Side-chain changes in a minibinder against a Sphingosinicella PAS domain protein

The starting design was a 92-residue helical minibinder that lay with its first helix across a PAS domain-containing protein from Sphingosinicella. All structures and binding outcomes described here were computed, and none was measured in an experiment.

Target sequence: MAIGSKVSALRRAKALPPVSTGTQERRLHLQAHNYWATLPRAGGVPLWHDFDPMLIDDRCTQSFVIDLEANEPPHLRLIGAALQVEGGVDTDVIGLADAPPGSLLMRISSYLPELLNRAVPLSVEAPYETAEGHPGIYRALLMPFTTDGTRIDVVFGVVSWRETVRESERPAAARIIPIRG

Starting design: SEIEEKLYKLIYKAQKTWFLVQVLAFLIKKSGKSEKADKLLKKFQKELEEMVEEYEKLEKEAGEEEKDLVELSKDTLEIIKKLLEKLEKIMQ

Co-folded model of the target and the binder:
């Protein structure tokens, strides 16, 4: 009912500054990775309890959570406002299976099997088609967590994207870099 | 204008705070109460109080041209307030 509040994702996105620069994006991803690496492990990954939301900083519009609650379908939650607009939704929560085909939301969630298999943060850089139909590139960091030490059931992620002008700016395929803690 | 610029800054801070409070709510839901969660709750309550004070100043100075930004600010702050009140009850 009150999905995303009284303020639509588009109106919220227009009120916020444009999304990150490449240098600032890489700095944030490195800082988040280093932070994750320092956390105590429970069953191979940090406890969600130990996550510090203050580390999100100015990336809130480009952040998301994958909620893997037992006995429920996976959900994308807390979808940042800029990510909602680029992803083609007007809500901060959707079922993972309901991500619009070809959208950035579908693409960032497609790495979930790899993340669960490796159980370490993944840094992804990949070509995609922007919401406006133009060649682009996105970079994402996905960080796994556990609520009780028995399984990965929370993933926190940040993503940035931009339109590319030259083909040389785009990798030919996704680059997935597991980041050891 | 100066008022418009200040309203955009307030809205940005409020929307960031609102998102972070939602992350806190999710943290509490999944991991339960903690001293860390309580400290974050109090931090966000203080930030809300500061934003409300700024809002009240800007609302008095705003003209018709800033009316929509004033409304957006008010709506955003009220949502944060309601969520923080809910979390406070949970933490008691």
């Amino acid at each position: 009912m009150a999905i995303g509040s009284k303020v639509s994702a588009l109106r919220r996105a227009k009120a916020l500054p444009p999304v990150s620069t490449g240098t600032q994006e890489r700095r944030l991803h490195l800082q988040a990775h280093n932070y994750w690496a320092t956390l105590p492990r429970a069953g191979g990954v940090p406890l969600w309890h130990d996550f510090d939301p203050m580390l999100i900083d100015d990336r809130c519009t480009q952040s998301f959570v994958i909620d893997l609650e037992a006995n429920e379908p996976p959900h994308l939650r807390l979808i940042g406002a800029a990510l909602q607009v680029e992803g083609g939704v007007d809500t901060d929560v959707i079922g993972l299976a309901d991500a619009p085909p070809g959208s950035l939301l579908m693409r960032i969630s497609s790495y979930l099997p790899e993340l669960l298999n490796r159980a370490v943060p993944l840094s992804v850089e990949a070509p995609y088609e922007t919401a406006e139909g133009h060649p682009g590139i996105y970079r994402a960091l996905l960080m796994p967590f556990t609520t009780d030490g028995t399984r990965i059931d929370v993933v926190f992620g940040v993503v940035s994207w931009r339109e590319t002008v030259r083909e040389s700016e785009r990798p030919a395929a996704a680059r997935i870099i597991p980041i050891r803690g | 204008s100066e008022i418009e610029e200040k309203l955009y800054k307030l809205i940005y801070k409020a929307q960031k705070t609102w998102f972070l409070v939602q992350v806190l709510a999710f943290l509490i839901k999944k991991s339960g109460k903690s001293e860390k969660a309580d400290k974050l709750l109090k931090k966000f309550q203080k930030e809300l109080e500061e934003m409300v004070e700024e809002y009240e100043k800007l609302e008095k100075e705003a003209g018709e041209e800033e009316k929509d930004l004033v409304e957006l600010s008010k709506d955003t702050l009220e949502i944060i307030k309601k969520l923080l009140e809910k979390l406070e009850k949970i933490m008691q």

On helix 1, the binder's Phe19, Val23 and Phe26 covered a largely hydrophobic target surface that included Phe51, Ile56, Val65 and Leu78. At either end of this stretch, binder Lys16 and Lys30 formed salt bridges. Helix 2 ran alongside the target segment from His49 to Met54. Each mutant was compared with its parent, the best design up to that point.

The first mutant combined Lys30Asn in helix 1 with Lys36Met in helix 2, and ranked far lower. Lys30 had paired with target Asp67 and Glu69, while Lys36 had hydrogen-bonded to the target backbone at His49, Asp50 and Phe51. A methionine side chain cannot donate such bonds, but no reliable pose emerged, and neither change could be blamed alone.

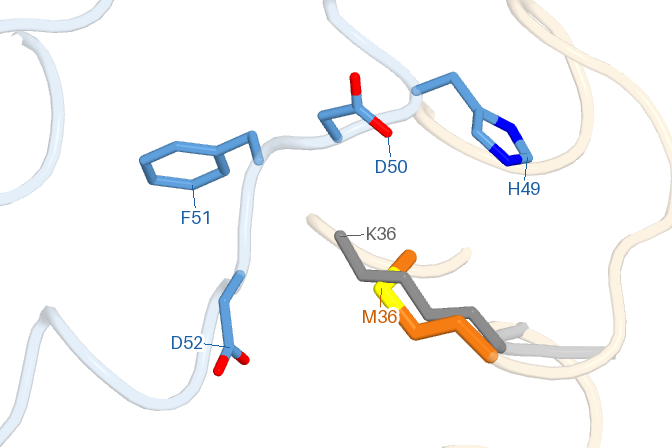
Lys36Met overlaid on the parent's pose near target His49 to Asp52, with the old side chain gray, the new one orange and target residues blue. These views use one predicted model apiece and draw its polar contacts as dashes; the text counts only contacts that most of the models share.

Ser31Met in helix 1, together with Leu72Asp in helix 3, was predicted to impair binding severely. Ser31 had hydrogen-bonded to the backbone of target His49, and Leu72 had only grazed target Arg11. The mutant could not be placed with confidence, so crowding by methionine and a poorly accommodated aspartate charge both remained conjectures.

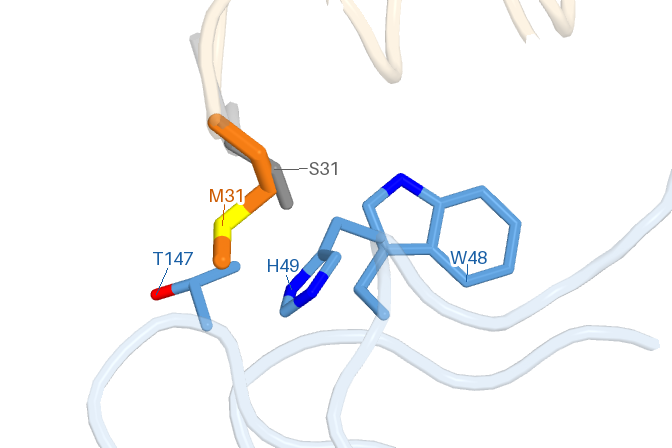
Ser31Met beside target Trp48, His49 and Thr147.

The helix 2 changes Leu40Trp and Lys43Met left the ranking about level and were not kept. Tryptophan retained leucine's contacts with target Pro53 and Met54 and added Asp52, while position 43 stayed against Met54. Binder Lys36 gained a salt bridge to target Asp50, but hydrogen bonds to the His49 backbone disappeared, so gains and losses may have cancelled.

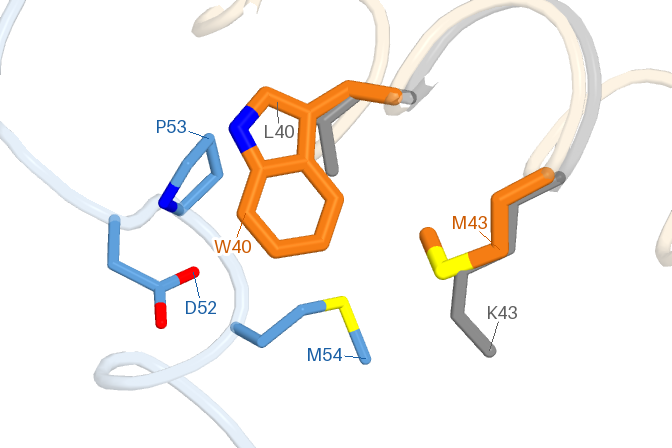
Leu40Trp and Lys43Met with target Asp52, Pro53 and Met54.

With Leu20Lys and Lys29Glu, both in helix 1, the next mutant outperformed its parent in silico. Lys20 still lay against target Pro53 and Met54, though it gave up Ile56. Position 29, previously without a steady partner, now formed a salt bridge with target Arg77, despite the like charges of Asp67 and Glu69 nearby. That pairing may have helped, but the changes were not tested separately. Both were carried forward.

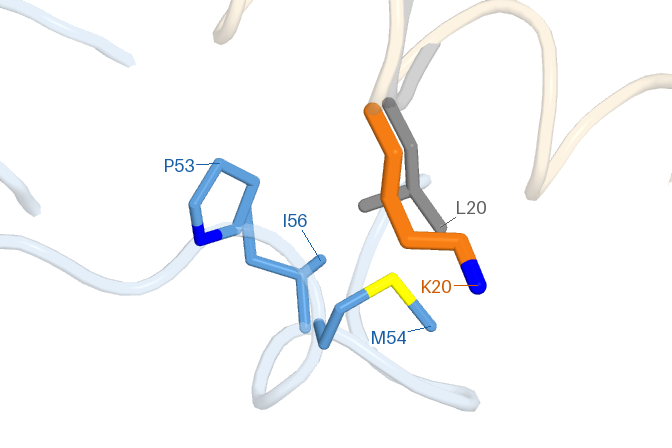
Leu20Lys near target Pro53, Met54 and Ile56.

Leu48Tyr in helix 2 and Leu72Ile in helix 3 were together predicted to improve binding. Binder position 48 had no lasting target contact before or after. Position 72 shifted from target Leu10 to Arg11, and the binder's Asp68 and Glu71 gained salt bridges to that same arginine, suggesting that helix 3 had settled more favorably. This mutant became the parent.

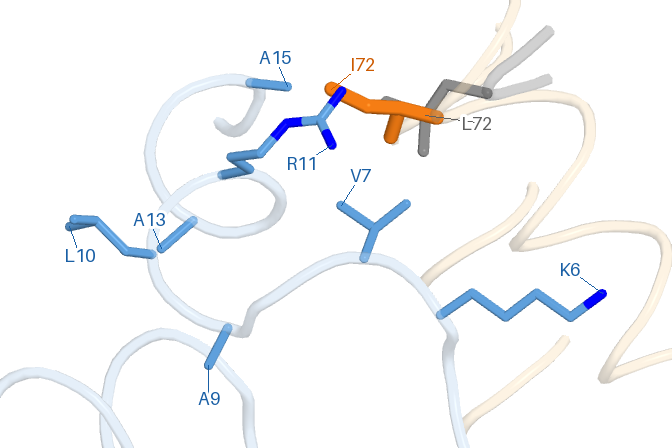
Leu72Ile among target residues including Val7, Leu10 and Arg11.

A mutant carrying Lys16Arg in helix 1 and Asp75Ile in helix 3 ranked far lower. Arginine preserved lysine's salt bridge to target Asp58 and its contact with Cys60. Isoleucine still touched target Lys6, but lost aspartate's hydrogen bonds to Ser5 and the Lys6 backbone. Helix 1 also lost contacts with target Ala15 and Leu16. The missing hydrogen bonds seemed the likelier cause, although the arginine could not be cleared.

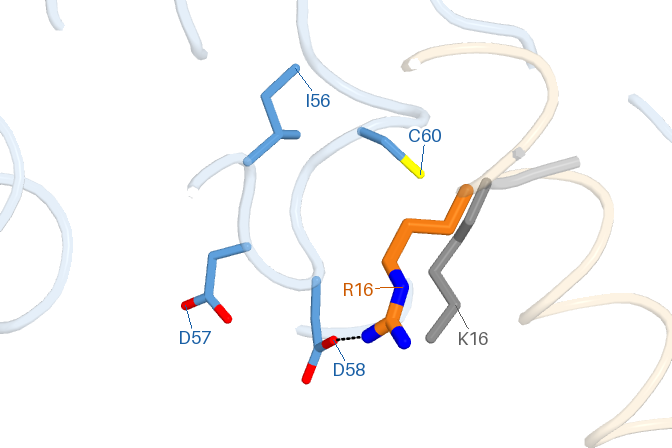
Lys16Arg with target Ile56, Asp57, Asp58 and Cys60.

Glu5Arg, near the start of helix 1, made little difference to the ranking. Neither side chain held a steady contact with the target, which probably explained why a full charge reversal was tolerated. The parent was retained.

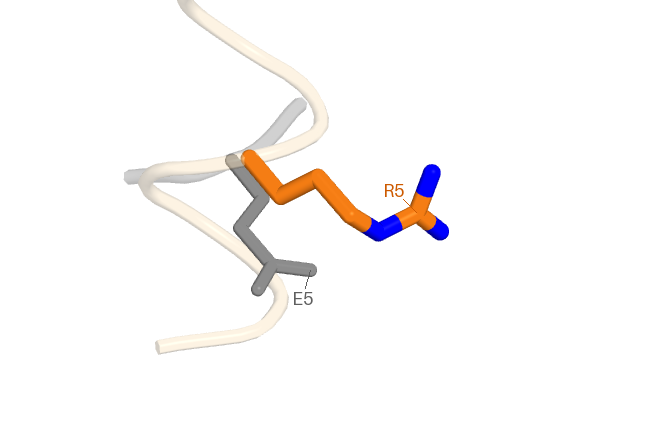
Glu5Arg, with no target residue near enough to be drawn.

Val23Gln, in the middle of the helix 1 face, underperformed by a wide margin in silico. Valine had nestled among target Trp48, Phe51, Pro53 and Ile56. Glutamine found no consistent partner, and the binder adopted a different pose. Burying an amide without hydrogen-bond partners is costly, which plausibly made it a poor match for this nonpolar patch.

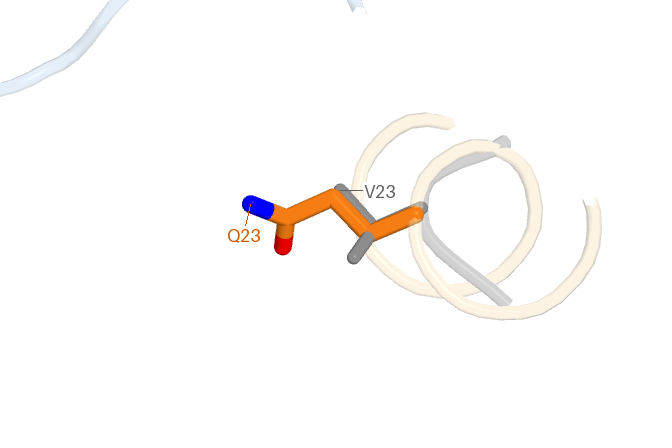
Val23Gln with the parent overlaid on the mutant's pose and no target residue within drawing range.

Pairing Val23Asp with Lys86Leu in helix 3 also sent the ranking far lower. In the parent, Val23 had occupied its hydrophobic patch and Lys86 had touched target Met1 and Ile3. The mutant gave no trustworthy pose. An unfavorable charge at position 23 would fit the glutamine result, though Lys86Leu may have contributed.

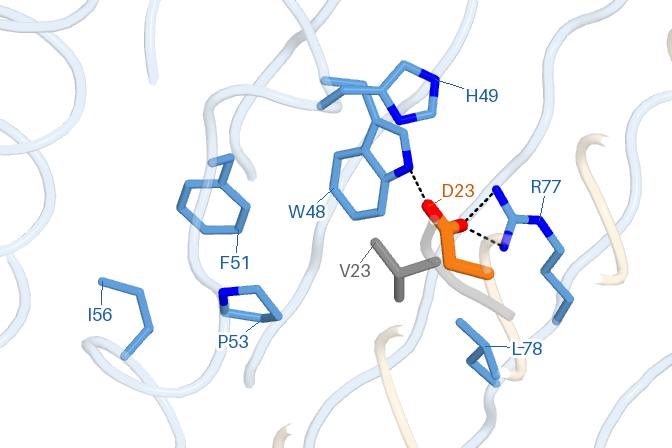
Val23Asp amid target residues including Trp48, Phe51, Pro53 and Ile56.

Lys30Ala in helix 1 ranked higher and was carried forward. Alanine kept the contact with target Thr147 while giving up Trp48 and the salt bridges to Asp67 and Glu69. It also removed a positive charge from beside target Arg77. Further along the helix, binder Tyr12, Gln15 and Phe19 gained contacts with target Thr61, Ala81 and Phe64, respectively. Reduced repulsion and a reseated helix may have outweighed the lost salt bridges.

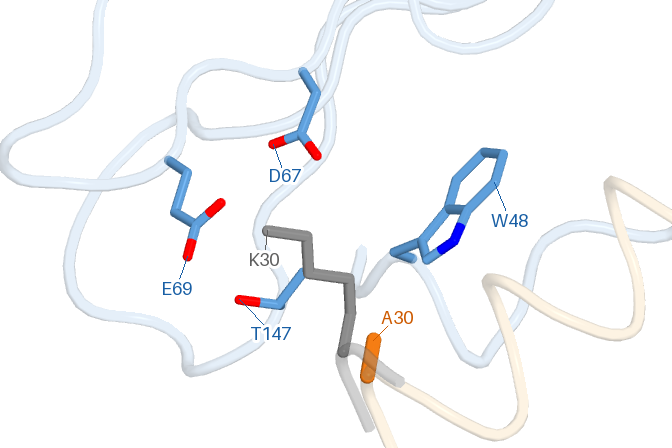
Lys30Ala with target Trp48, Asp67, Glu69 and Thr147.

For Phe26Trp with Ala30His, a turn apart on helix 1, the prediction was greatly impaired binding. Tryptophan kept phenylalanine's contacts with target Trp48, Val65, Arg77 and Val154 and added Asp67, while histidine, like alanine, touched Thr147. Binder Phe19, however, lost target Phe64. The extra bulk may have disturbed the helix's fit, but the contacts did not clearly explain so large a drop.

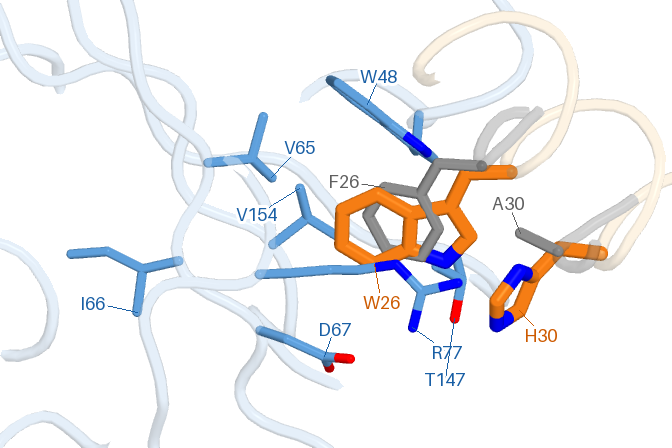
Phe26Trp and Ala30His near target residues including Trp48, Val65, Arg77 and Thr147.

Ile72Leu restored the original helix 3 residue and underperformed badly in silico. Both isomers rested against target Arg11, so the differences lay elsewhere. Helix 1 gained contacts with target Arg12 and Leu16 but lost those with Thr61, Ala81 and Phe64. Isoleucine branches closer to the backbone, and that shape may have influenced how the whole binder sat. Because binder Tyr48 stayed in place, this mutant showed that Ile72 mattered in its own right.

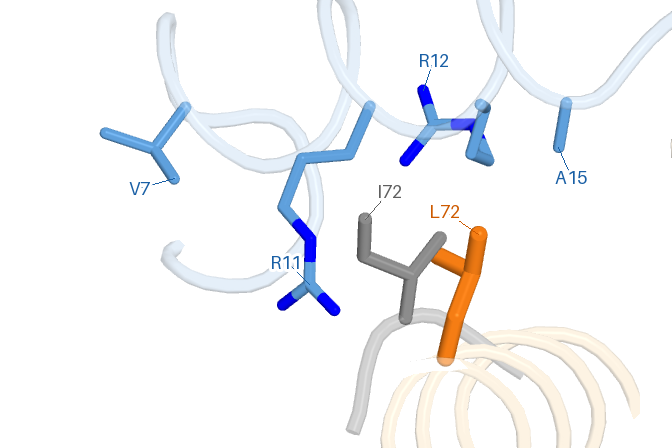
Ile72Leu beside target Val7, Arg11, Arg12 and Ala15.

Ile79Phe, further along helix 3, ranked lower than the parent. Isoleucine had made no persistent target contact, whereas phenylalanine reached target Gly4 and Ser5. These small residues offer an aromatic ring little hydrophobic surface, perhaps too little to repay the cost of accommodating it.

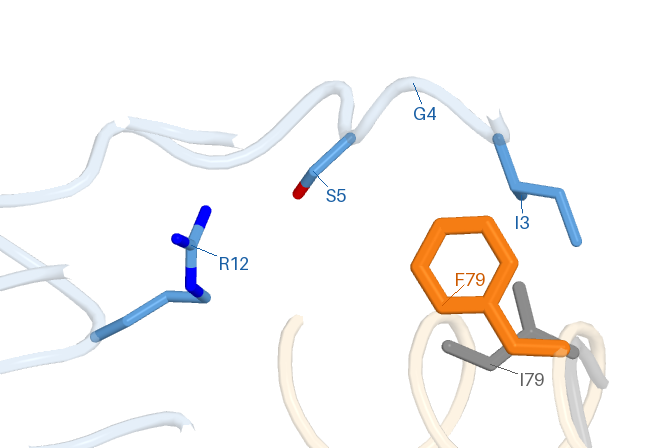
Ile79Phe with target Ile3, Gly4, Ser5 and Arg12.

Phe26Val in helix 1 plus Glu71Gln in helix 3 was predicted to impair binding sharply. Phe26 had covered target Trp48, Val65, Arg77 and Val154, and Glu71 had paired with target Arg11. Valine has much less reach, and neutral glutamine cannot form a salt bridge. Either could have mattered, and there was no dependable pose to inspect.

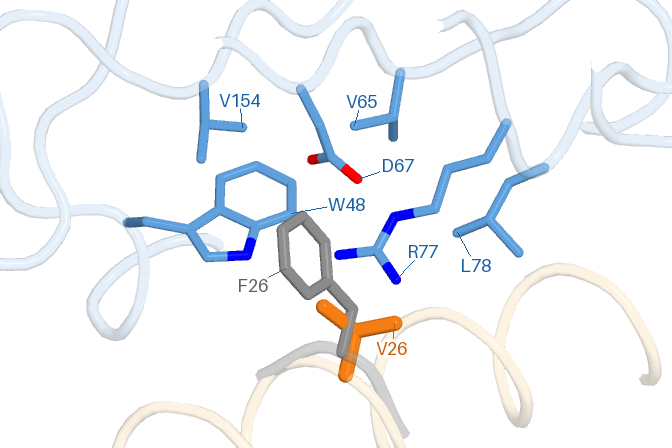
Phe26Val facing target residues including Trp48, Val65, Arg77 and Val154.

Gln22Arg in helix 1 ranked far lower. Arginine kept glutamine's contact with target Leu78 and added a salt bridge to Asp92, and other contacts appeared along the helix. Binder Phe19 again lost target Phe64, hinting at an altered fit, but the contacts otherwise left the result unexplained.

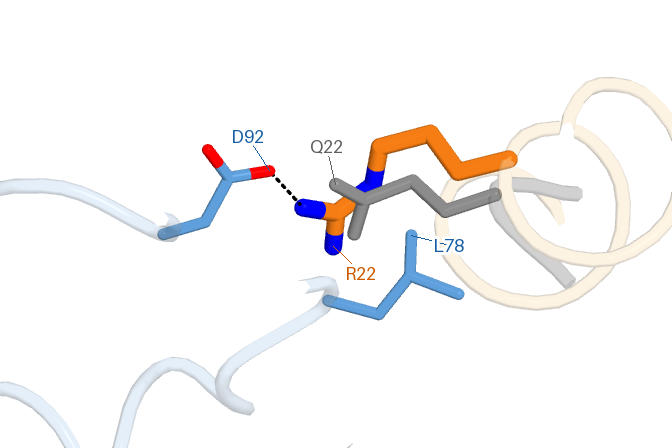
Gln22Arg with target Leu78 and Asp92.

The best design overall was the Lys30Ala mutant, which also carried Leu20Lys, Lys29Glu, Leu48Tyr and Leu72Ile. It ranked far higher than the starting design, and its interface was predicted with confidence.

Final design: SEIEEKLYKLIYKAQKTWFKVQVLAFLIEASGKSEKADKLLKKFQKEYEEMVEEYEKLEKEAGEEEKDLVEISKDTLEIIKKLLEKLEKIMQ

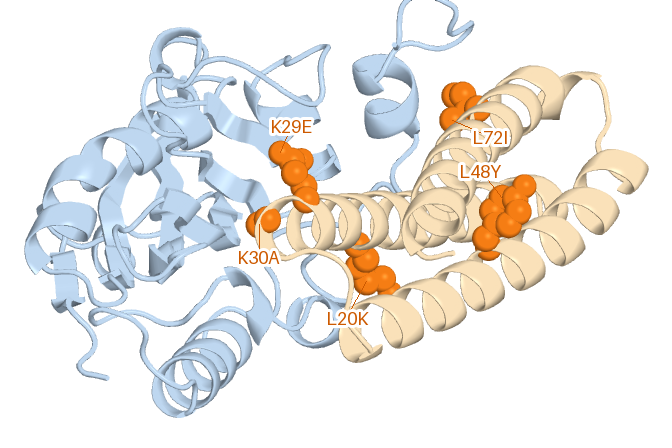
The whole final complex, with the target pale blue, the binder pale orange and side chains that differ from the start as orange spheres.

Against this target, the predictions favored a binder with a hydrophobic face on helix 1: phenylalanine at 19 and 26, and a compact, nonpolar valine at 23. Around it, the best design had a small alanine at 30, Glu29 opposite target Arg77, and Lys16 and Lys20 paired with target Asp57. On helix 2, Lys36 supplied hydrogen bonds to the target backbone. On helix 3, the favored arrangement placed isoleucine at 72 and acidic residues at 68 and 71 around target Arg11, with Asp75 hydrogen-bonded to target Ser5.

Single changes argued against polar glutamine at binder position 23, arginine at 22, lysine at 30, leucine at 72 and phenylalanine at 79. Paired changes warned, less specifically, against resizing Phe26, enlarging Ser31 or removing the polar groups of Lys36 and Asp75. Added contacts and salt bridges did not reliably improve predicted binding, which appeared to depend more on keeping the hydrophobic face well seated.